Designing a minibinder for a Sel1 repeat protein

The target is a Sel1 repeat family protein from Streptomycetaceae, or possibly one domain of it. Its site is mostly helical and mixes aromatic, aliphatic, polar and charged side chains.

Target sequence: MGIAVPSWRVFPEGVPDRELLERGDQAAEAGDLISAGNWYFHAKRRGSMEGRDKARGLRPQLEHLADQGNLDAKVLVAGLLLERGEDLSLAVSLLETAAEADVIEGMRELGFVLAGGIGVALNPGRANELYRAAAEAGDGYAAFNLAVNFYRGYGTGKSFREFAKWLQVAGDLGIPEACAVLGDQCAKKGLDDDSLQWYLRAAKSSHVPAMLVAARRYRDGIGTPIDPVQAVRWFLTPLDRGNGDGIHDALELASSMTVEQIREAGRLSGHLDEAELLLRGR

Starting minibinder, 63 residues: KNLTPYFHILYYFLPDNSFALFLKIFFSDEDDEEKFQKQLEILKKEGEENPIIKKVYEEVAKQ

This is the structural model for those sequences.
């Protein structure tokens, strides 16, 4: 009997942080601690302190599952150890066990500690073999790491062909950093429509620099008709992370927008209070 | 500059918005002391919460 691919294994492209946490909470309430841990790690990776704290809260239960032989729990426990810089030899041992059993995240994470020399001797060549295996199994993070290593010649000879291949794989899987790099490449070729679409994929997965690029593209009509509602929307969205870098540009645009346009941007960004401040300050 | 060996550590441990300030240096040949100092400040701050990042900061800062 085949085992369905867990939904958390597919990169959650376009899923808002609040929804990642809700998926984790629902899994935890259902007793599915592996899914809960992985949803919380997705949130943590985006910078969610709530996701970090909730993942840490699962540690005793995940350690129990790992001690019983659960390979996915071993990977999650290793991730918690790595985050705190604790028991690095144990973290590596847990990852080696999971990787030997072809657990995708175990292969990726073991590749990571080998590439960084964390708790284990530096071995970027072996890291790239593990990244390739994980990427071929559909792991977008591994694909992006492998692409960068071919670009820089780390643990392998430099190869633009391999870089382009694995960058595209990671981008097609929605990895925000890969999407941002693909957006940059399209922009350099003058492919402004395609460039904006790559930046929007990254922006929709909470990549703040891509939000600001998209905002400026909508403001200036690059790859899109001028659209001040979308521009202000993307200037405000970084506030999800407490980042106010777009507020000055949003305020400048607000002086030429209708009240309804500003409120629509507030609604689209989820920052109605800031949109009201824009109205008062224009 | 000497951040190349640390790509995987930075990508794994830095929050996305902090890492974004490092992403472009891995695709650029330019060396910029002012950008490097800003990157050191980020590593110092993030190293307060992450011992692995703290080690990277200490290694890079002594150069």
């Amino acid at each position: 009997m085949g085992i369905a691919v867990p939904s958390w294994r597919v990169f959650p492209e376009g899923v808002p942080d609040r929804e990642l946490l809700e998926r984790g909470d629902q899994a935890a309430e259902a007793g599915d601690l592996i899914s809960a841990g992985n949803w919380y790690f997705h949130a943590k990776r985006r910078g969610s302190m709530e996701g970090r704290d909730k993942a840490r809260g699962l540690r005793p239960q995940l350690e129990h599952l790992a001690d019983q032989g659960n390979l996915d729990a071993k990977v999650l426990v290793a991730g918690l150890l790595l985050e705190r810089g604790e028991d690095l030899s144990l973290a590596v041992s847990l990852l080696e066990t999971a990787a030997e059993a072809d657990v995708i995240e175990g292969m990726r994470e073991l590749g990571f500690v080998l590439a960084g020399g964390i708790g284990v001797a530096l071995n970027p060549g072996r890291a790239n073999e593990l990244y390739r295996a994980a990427a071929e199994a559909g792991d977008g993070y591994a694909a992006f790491n492998l692409a960068v290593n071919f670009y820089r010649g780390y643990g392998t000879g430099k190869s633009f062909r391999e870089f382009a291949k694995w960058l595209q794989v990671a981008g097609d899987l929605g990895i925000p950093e890969a999407c941002a790099v693909l957006g940059d490449q399209c922009a350099k070729k003058g492919l402004d429509d395609d460039s904006l679409q790559w930046y929007l994929r990254a922006a929709k997965s909470s990549h703040v620099p891509a939000m600001l690029v998209a905002a400026r593209r909508y403001r200036d009509g690059i790859g899109t008709p001028i659209d001040p509602v979308q521009a202000v929307r993307w200037f405000l969205t970084p506030l999800d992370r407490g980042n106010g870098d777009g507020i000055h540009d949003a305020l400048e645009l607000a002086s030429s927008m209708t009240v309804e346009q500003i409120r629509e941007a507030g609604r689209l960004s989820g920052h109605l209070d800031e949109a009201e401040l824009l109205l008062r300050g224009r | 500059k000497n951040l190349t060996p640390y790509f995987h550590i930075l990508y794994y441990f830095l929050p996305d918005n902090s890492f974004a300030l490092f992403l472009k240096i891995f695709f650029s040949d330019e060396d910029d002391e002012e950008k490097f100092q800003k990157q050191l400040e980020i590593l110092k701050k993030e190293g307060e919460e992450n011992p692995i990042i703290k080690k990277v900061y200490e290694e890079v800062a002594k150069q």

Every structure and every rise or fall in binding described here is computed, and none has been checked by experiment.

Problem. The binder's first helix sets His8 against target Phe112, Tyr131 and Asn149, while its Tyr12 hydrogen-bonds to target Glu109. Is predicted binding up, down or flat after H8Q+Y12R?

Solution. Up, and this candidate becomes the working design. Gln8 keeps a hydrogen bond to target Asn149 and adds one to the Asn145 backbone. Arg12 forms salt bridges with target Glu83 and Glu109, which may outweigh repulsion from nearby Lys44 and Arg45. Neither substitution can be credited alone.

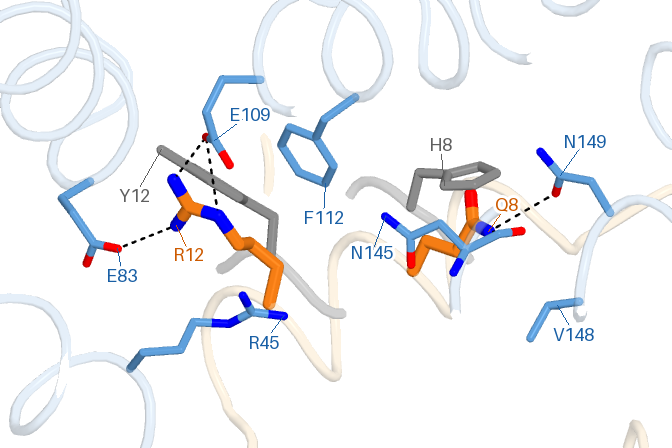
H8Q+Y12R near target Glu83, Glu109, Asn145 and Asn149, with old side chains gray, new ones orange and target residues blue. Dashes in these pictures mark polar contacts in a single prediction; the discussion ignores those that don't recur across predictions.

Problem. In the same helix, Pro5 rests on target Tyr154, and Phe13 on target Leu82, Glu83 and Phe112. Is P5V+F13R a predicted upgrade?

Solution. No, it is a large downgrade, and the working design stays. No reliable bound structure emerges, so a poor fit between arginine and its nonpolar neighbors is only a guess.

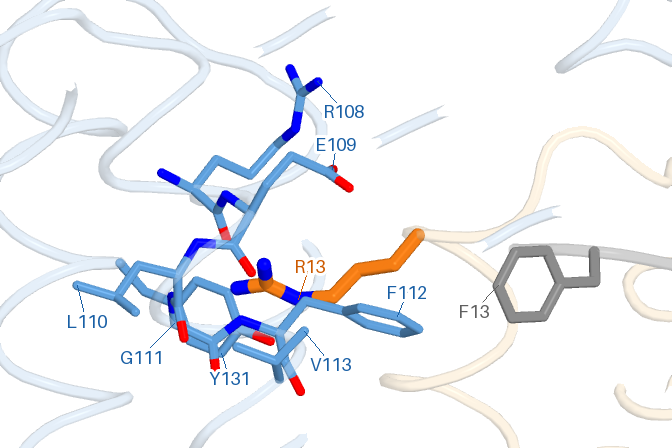
F13R, laid onto the earlier pose, near target Arg108, Glu109 and Phe112.

Problem. Binder Gln8 bonds to target Asn145 and Asn149, Arg12 pairs with the target glutamates, and the binder's loop residue Pro15 touches target Arg46 and Gly47. Is Q8H+R12Y+P15G expected to be a stronger binder?

Solution. No, much weaker. His8 and Tyr12 recover their original hydrogen bonds, but the salt bridges vanish and Gly15 only grazes target Gly47. Lost charge pairing and a looser loop could both contribute.

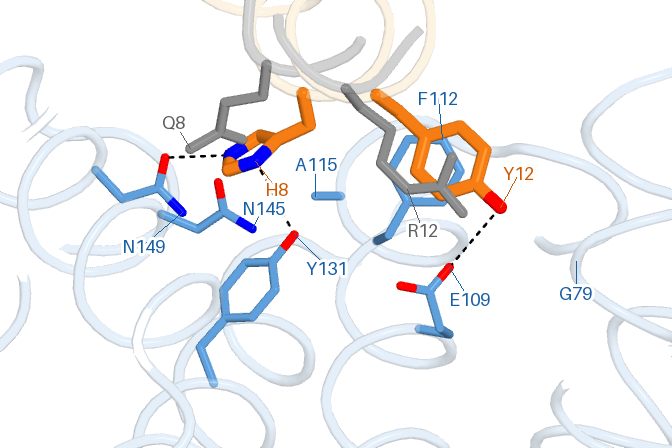
Q8H+R12Y near target Glu109, Phe112, Tyr131 and Asn149.

Problem. Binder Pro5 touches target Tyr154, Tyr11 lies against target Phe144 and Asn145, and Leu23 in the binder's second helix has no regular partner. Will P5K+Y11E+L23F let the modelled binder engage more strongly?

Solution. No, far less strongly. This candidate cannot be placed on the target with confidence. Glutamate at position 11 would remove a ring and bring negative charge near target Glu177, one possible cause among the three changes.

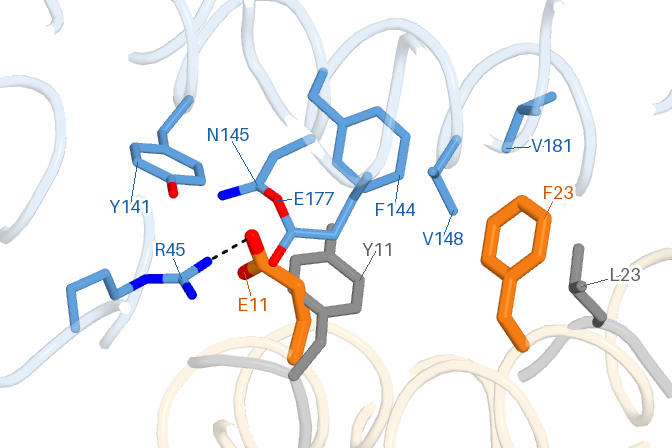
Y11E+L23F near target Phe144, Asn145, Glu177 and Val181.

Problem. Thr4, early in the binder's first helix, touches target Arg152 and Tyr154, while Arg12 bridges to target Glu83 and Glu109. What is the predicted outcome of T4S+R12Y?

Solution. Impaired binding. Ser4 keeps only the Tyr154 contact, and Tyr12 offers Glu109 a hydrogen bond in place of a salt bridge. Both returns to tyrosine fare worse, suggesting that this acidic patch prefers arginine, though neither isolates the change.

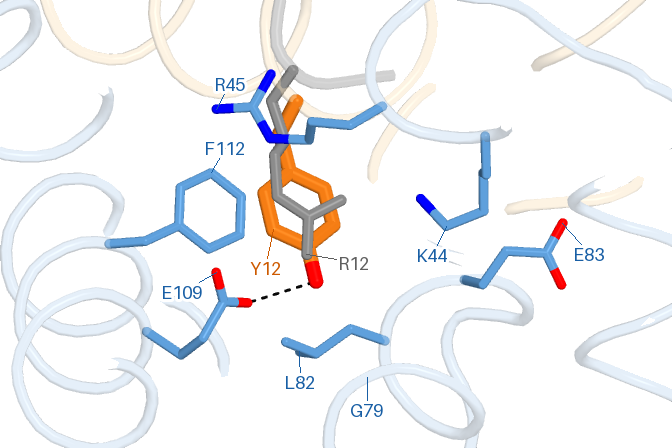
R12Y near target Arg45, Glu83, Glu109 and Phe112.

Problem. Binder Tyr11 contacts target Phe144 and hydrogen-bonds to Asn145. The binder's terminal Lys1 and third-helix Asp32 make no lasting contact. Does computed binding go up, go down or stay flat with K1R+Y11F+D32E?

Solution. It goes up, and all three substitutions join the working design. Phe11 nestles among target Tyr141, Phe144, Asn145 and Glu177, and binder Phe7 regains contact with target Phe144 and Val148. Arg1 and Glu32 have no consistent partners here, so better ring packing is a plausible but unproven explanation.

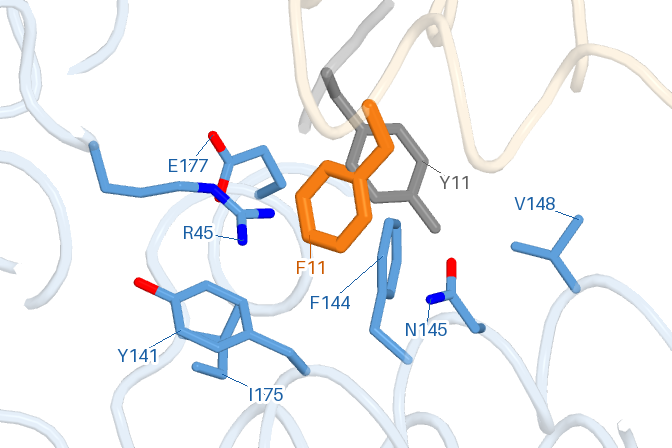
Y11F near target Tyr141, Phe144, Asn145 and Glu177.

Problem. Binder Leu23 now sits against target Phe144, Glu177 and Val181. Is L23R an upgrade for predicted binding?

Solution. No, it is a steep downgrade. Arg23 gains a salt bridge to target Asp184, but the binder shifts and its Phe7 leaves target Phe144 and Val148. The charge pair apparently cannot repay the lost hydrophobic packing.

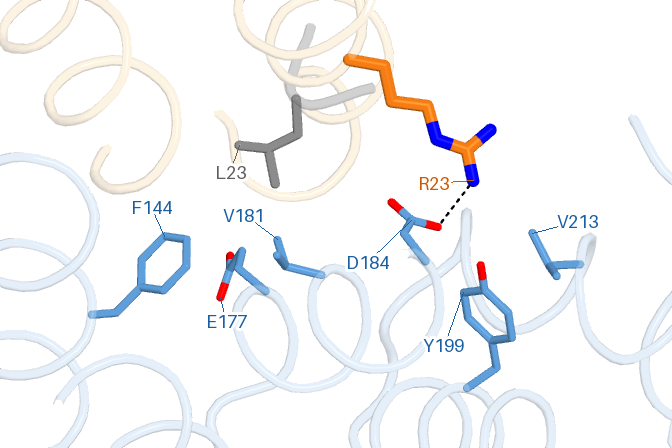
L23R near target Phe144, Glu177, Val181 and Asp184.

Problem. Phe27, in the binder's second helix, meets target Tyr151, Phe163 and Val181. Is the F27M candidate predicted to bind more strongly?

Solution. No, far more weakly. Met27 reaches the same residues, but binder Phe26 loses its hold on target Val148 and Arg152. A rigid ring probably fills this aromatic patch and supports its neighbor better than a flexible chain does.

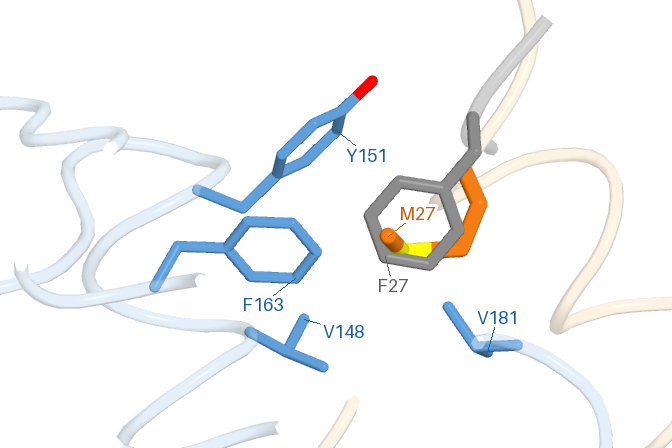
F27M near target Val148, Tyr151, Phe163 and Val181.

Problem. Ile9, in the binder's first helix, leans on target Phe112 and Ile118. Is I9W expected to tighten engagement?

Solution. No, it is expected to loosen it greatly. There is no trustworthy bound arrangement to inspect, but tryptophan may be too bulky for this space.

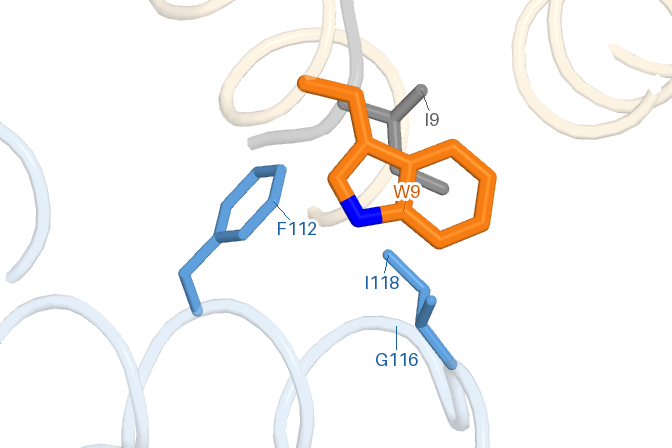
I9W near target Phe112, Gly116 and Ile118.

Problem. Binder Pro5 touches target Tyr154, Arg12 pairs with target Glu109, and Phe27 covers target Tyr151, Phe163 and Val181. How would you characterize modelled binding after P5Y+R12I+F27E?

Solution. Severely impaired, with the binder's placement left uncertain. Removing a salt bridge and putting charge into a hydrophobic patch are both plausible costs, but the three effects cannot be separated.

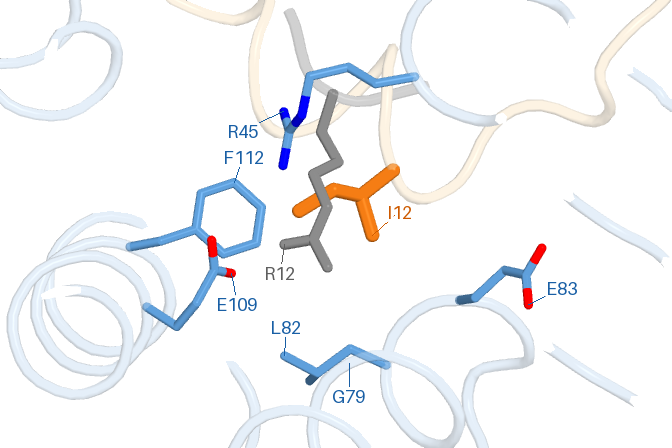
R12I near target Arg45, Glu83, Glu109 and Phe112.

Problem. Glu48, in the binder's third helix, has no persistent contact with the target. Up, down or flat: where does E48K send predicted binding?

Solution. Up, and the working design takes it on. Lys48 also lacks a regular partner. Elsewhere, binder Arg12 settles against target Arg45, and binder Lys35 approaches target Arg152. These like-charge encounters do not explain the gain.

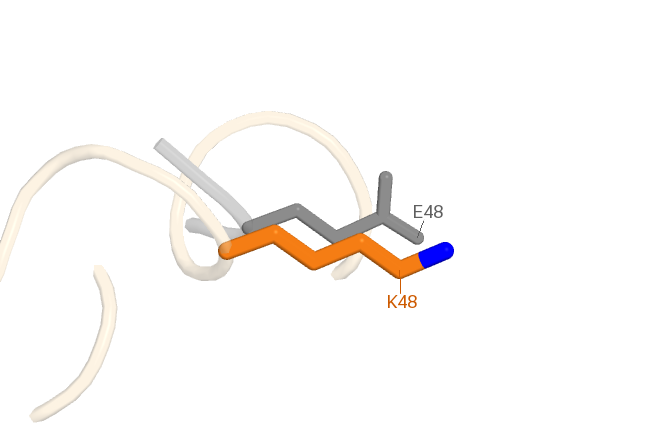
E48K, with no target residue close enough to draw.

Problem. Phe7, in the binder's first helix, spans target Phe144 and Val148. Does F7I upgrade computed binding?

Solution. No, it downgrades it sharply. Ile7 keeps Val148 but misses Phe144, suggesting that hydrophobicity alone is not enough and that the ring's reach or shape matters.

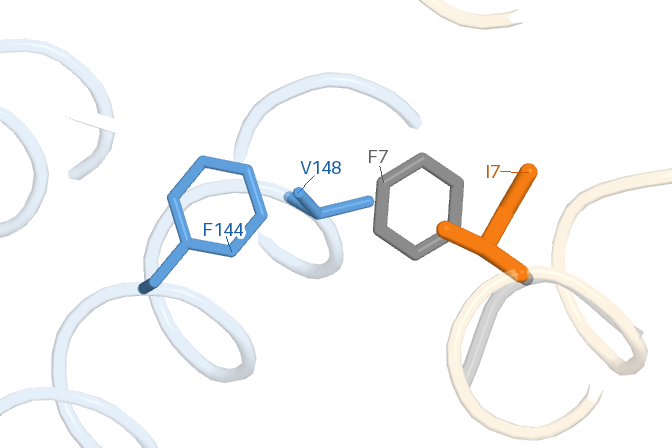
F7I near target Phe144 and Val148.

Problem. Binder Phe13 now only brushes target Leu82, Glu83 and Phe112. Asn17, in the binder's second helix, skims target Val208, Pro209, Asn243 and Asp245. Is F13Y+N17S a stronger binder in the prediction?

Solution. No, a much weaker one. Tyr13 hydrogen-bonds to the backbone of target Leu82, while Ser17 holds no contact. The binder shifts and its Phe7 loses target Phe144 and Val148, which may cost more than the new bond provides.

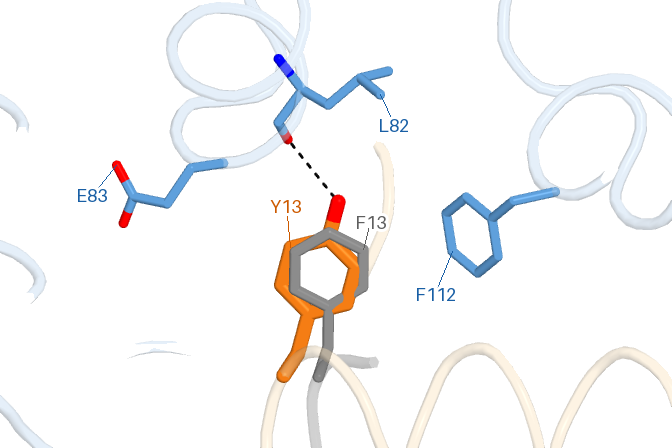
F13Y near target Leu82, Glu83 and Phe112.

Problem. Binder Asn17 makes those same light contacts, and binder Glu32 now forms a salt bridge with target Arg152. Will N17L+E32D strengthen modelled engagement?

Solution. No, it weakens it greatly. Neither Leu17 nor Asp32 holds on to the target. The binder moves, separating its Phe7 from target Phe144 and its Phe11 from target Tyr141. Aspartate may be too short to reach Arg152, though position 17 could matter as much.

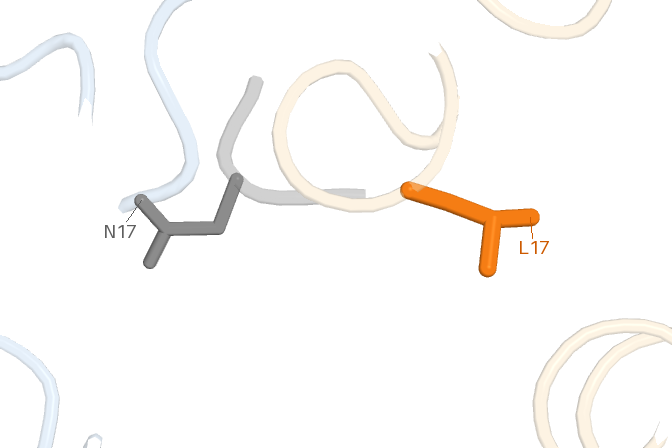
N17L, with the old binder laid onto the new pose and no target residue close enough to draw.

The best design overall carries K1R+H8Q+Y11F+Y12R+D32E+E48K. It has a confidently modelled interface and is predicted to bind far better than the start.

Final sequence: RNLTPYFQILFRFLPDNSFALFLKIFFSDEDEEEKFQKQLEILKKEGKENPIIKKVYEEVAKQ

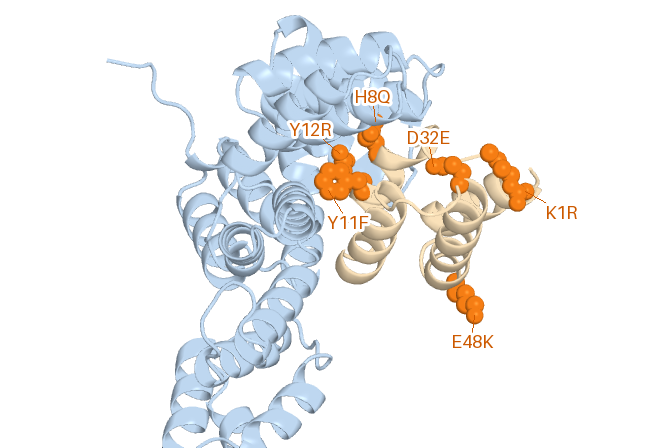
The final complex, with the target pale blue, the binder pale orange and side chains that differ from the start as orange spheres.

The predictions favor a hydrophobic face built from the binder's first two helices. That means phenylalanines at 7 and 11 against target Phe144, leucine at 23 beside target Val181, phenylalanine at 27 against target Tyr151 and Phe163, and a modest aliphatic residue at 9 beside target Ile118. Around this face they favor glutamine at 8 for target Asn149, arginine at 12 for target Glu109, and glutamate at 32 for target Arg152. These polar choices, like Phe11, rest on combined substitutions. Lysine at 48 is favored for no evident structural reason.

The predictions disfavor putting charge into the hydrophobic face, replacing the rings at 7 or 27, and adding bulk at 9. They also warn against gaining a salt bridge or hydrogen bond at the price of pulling binder Phe7 off the target.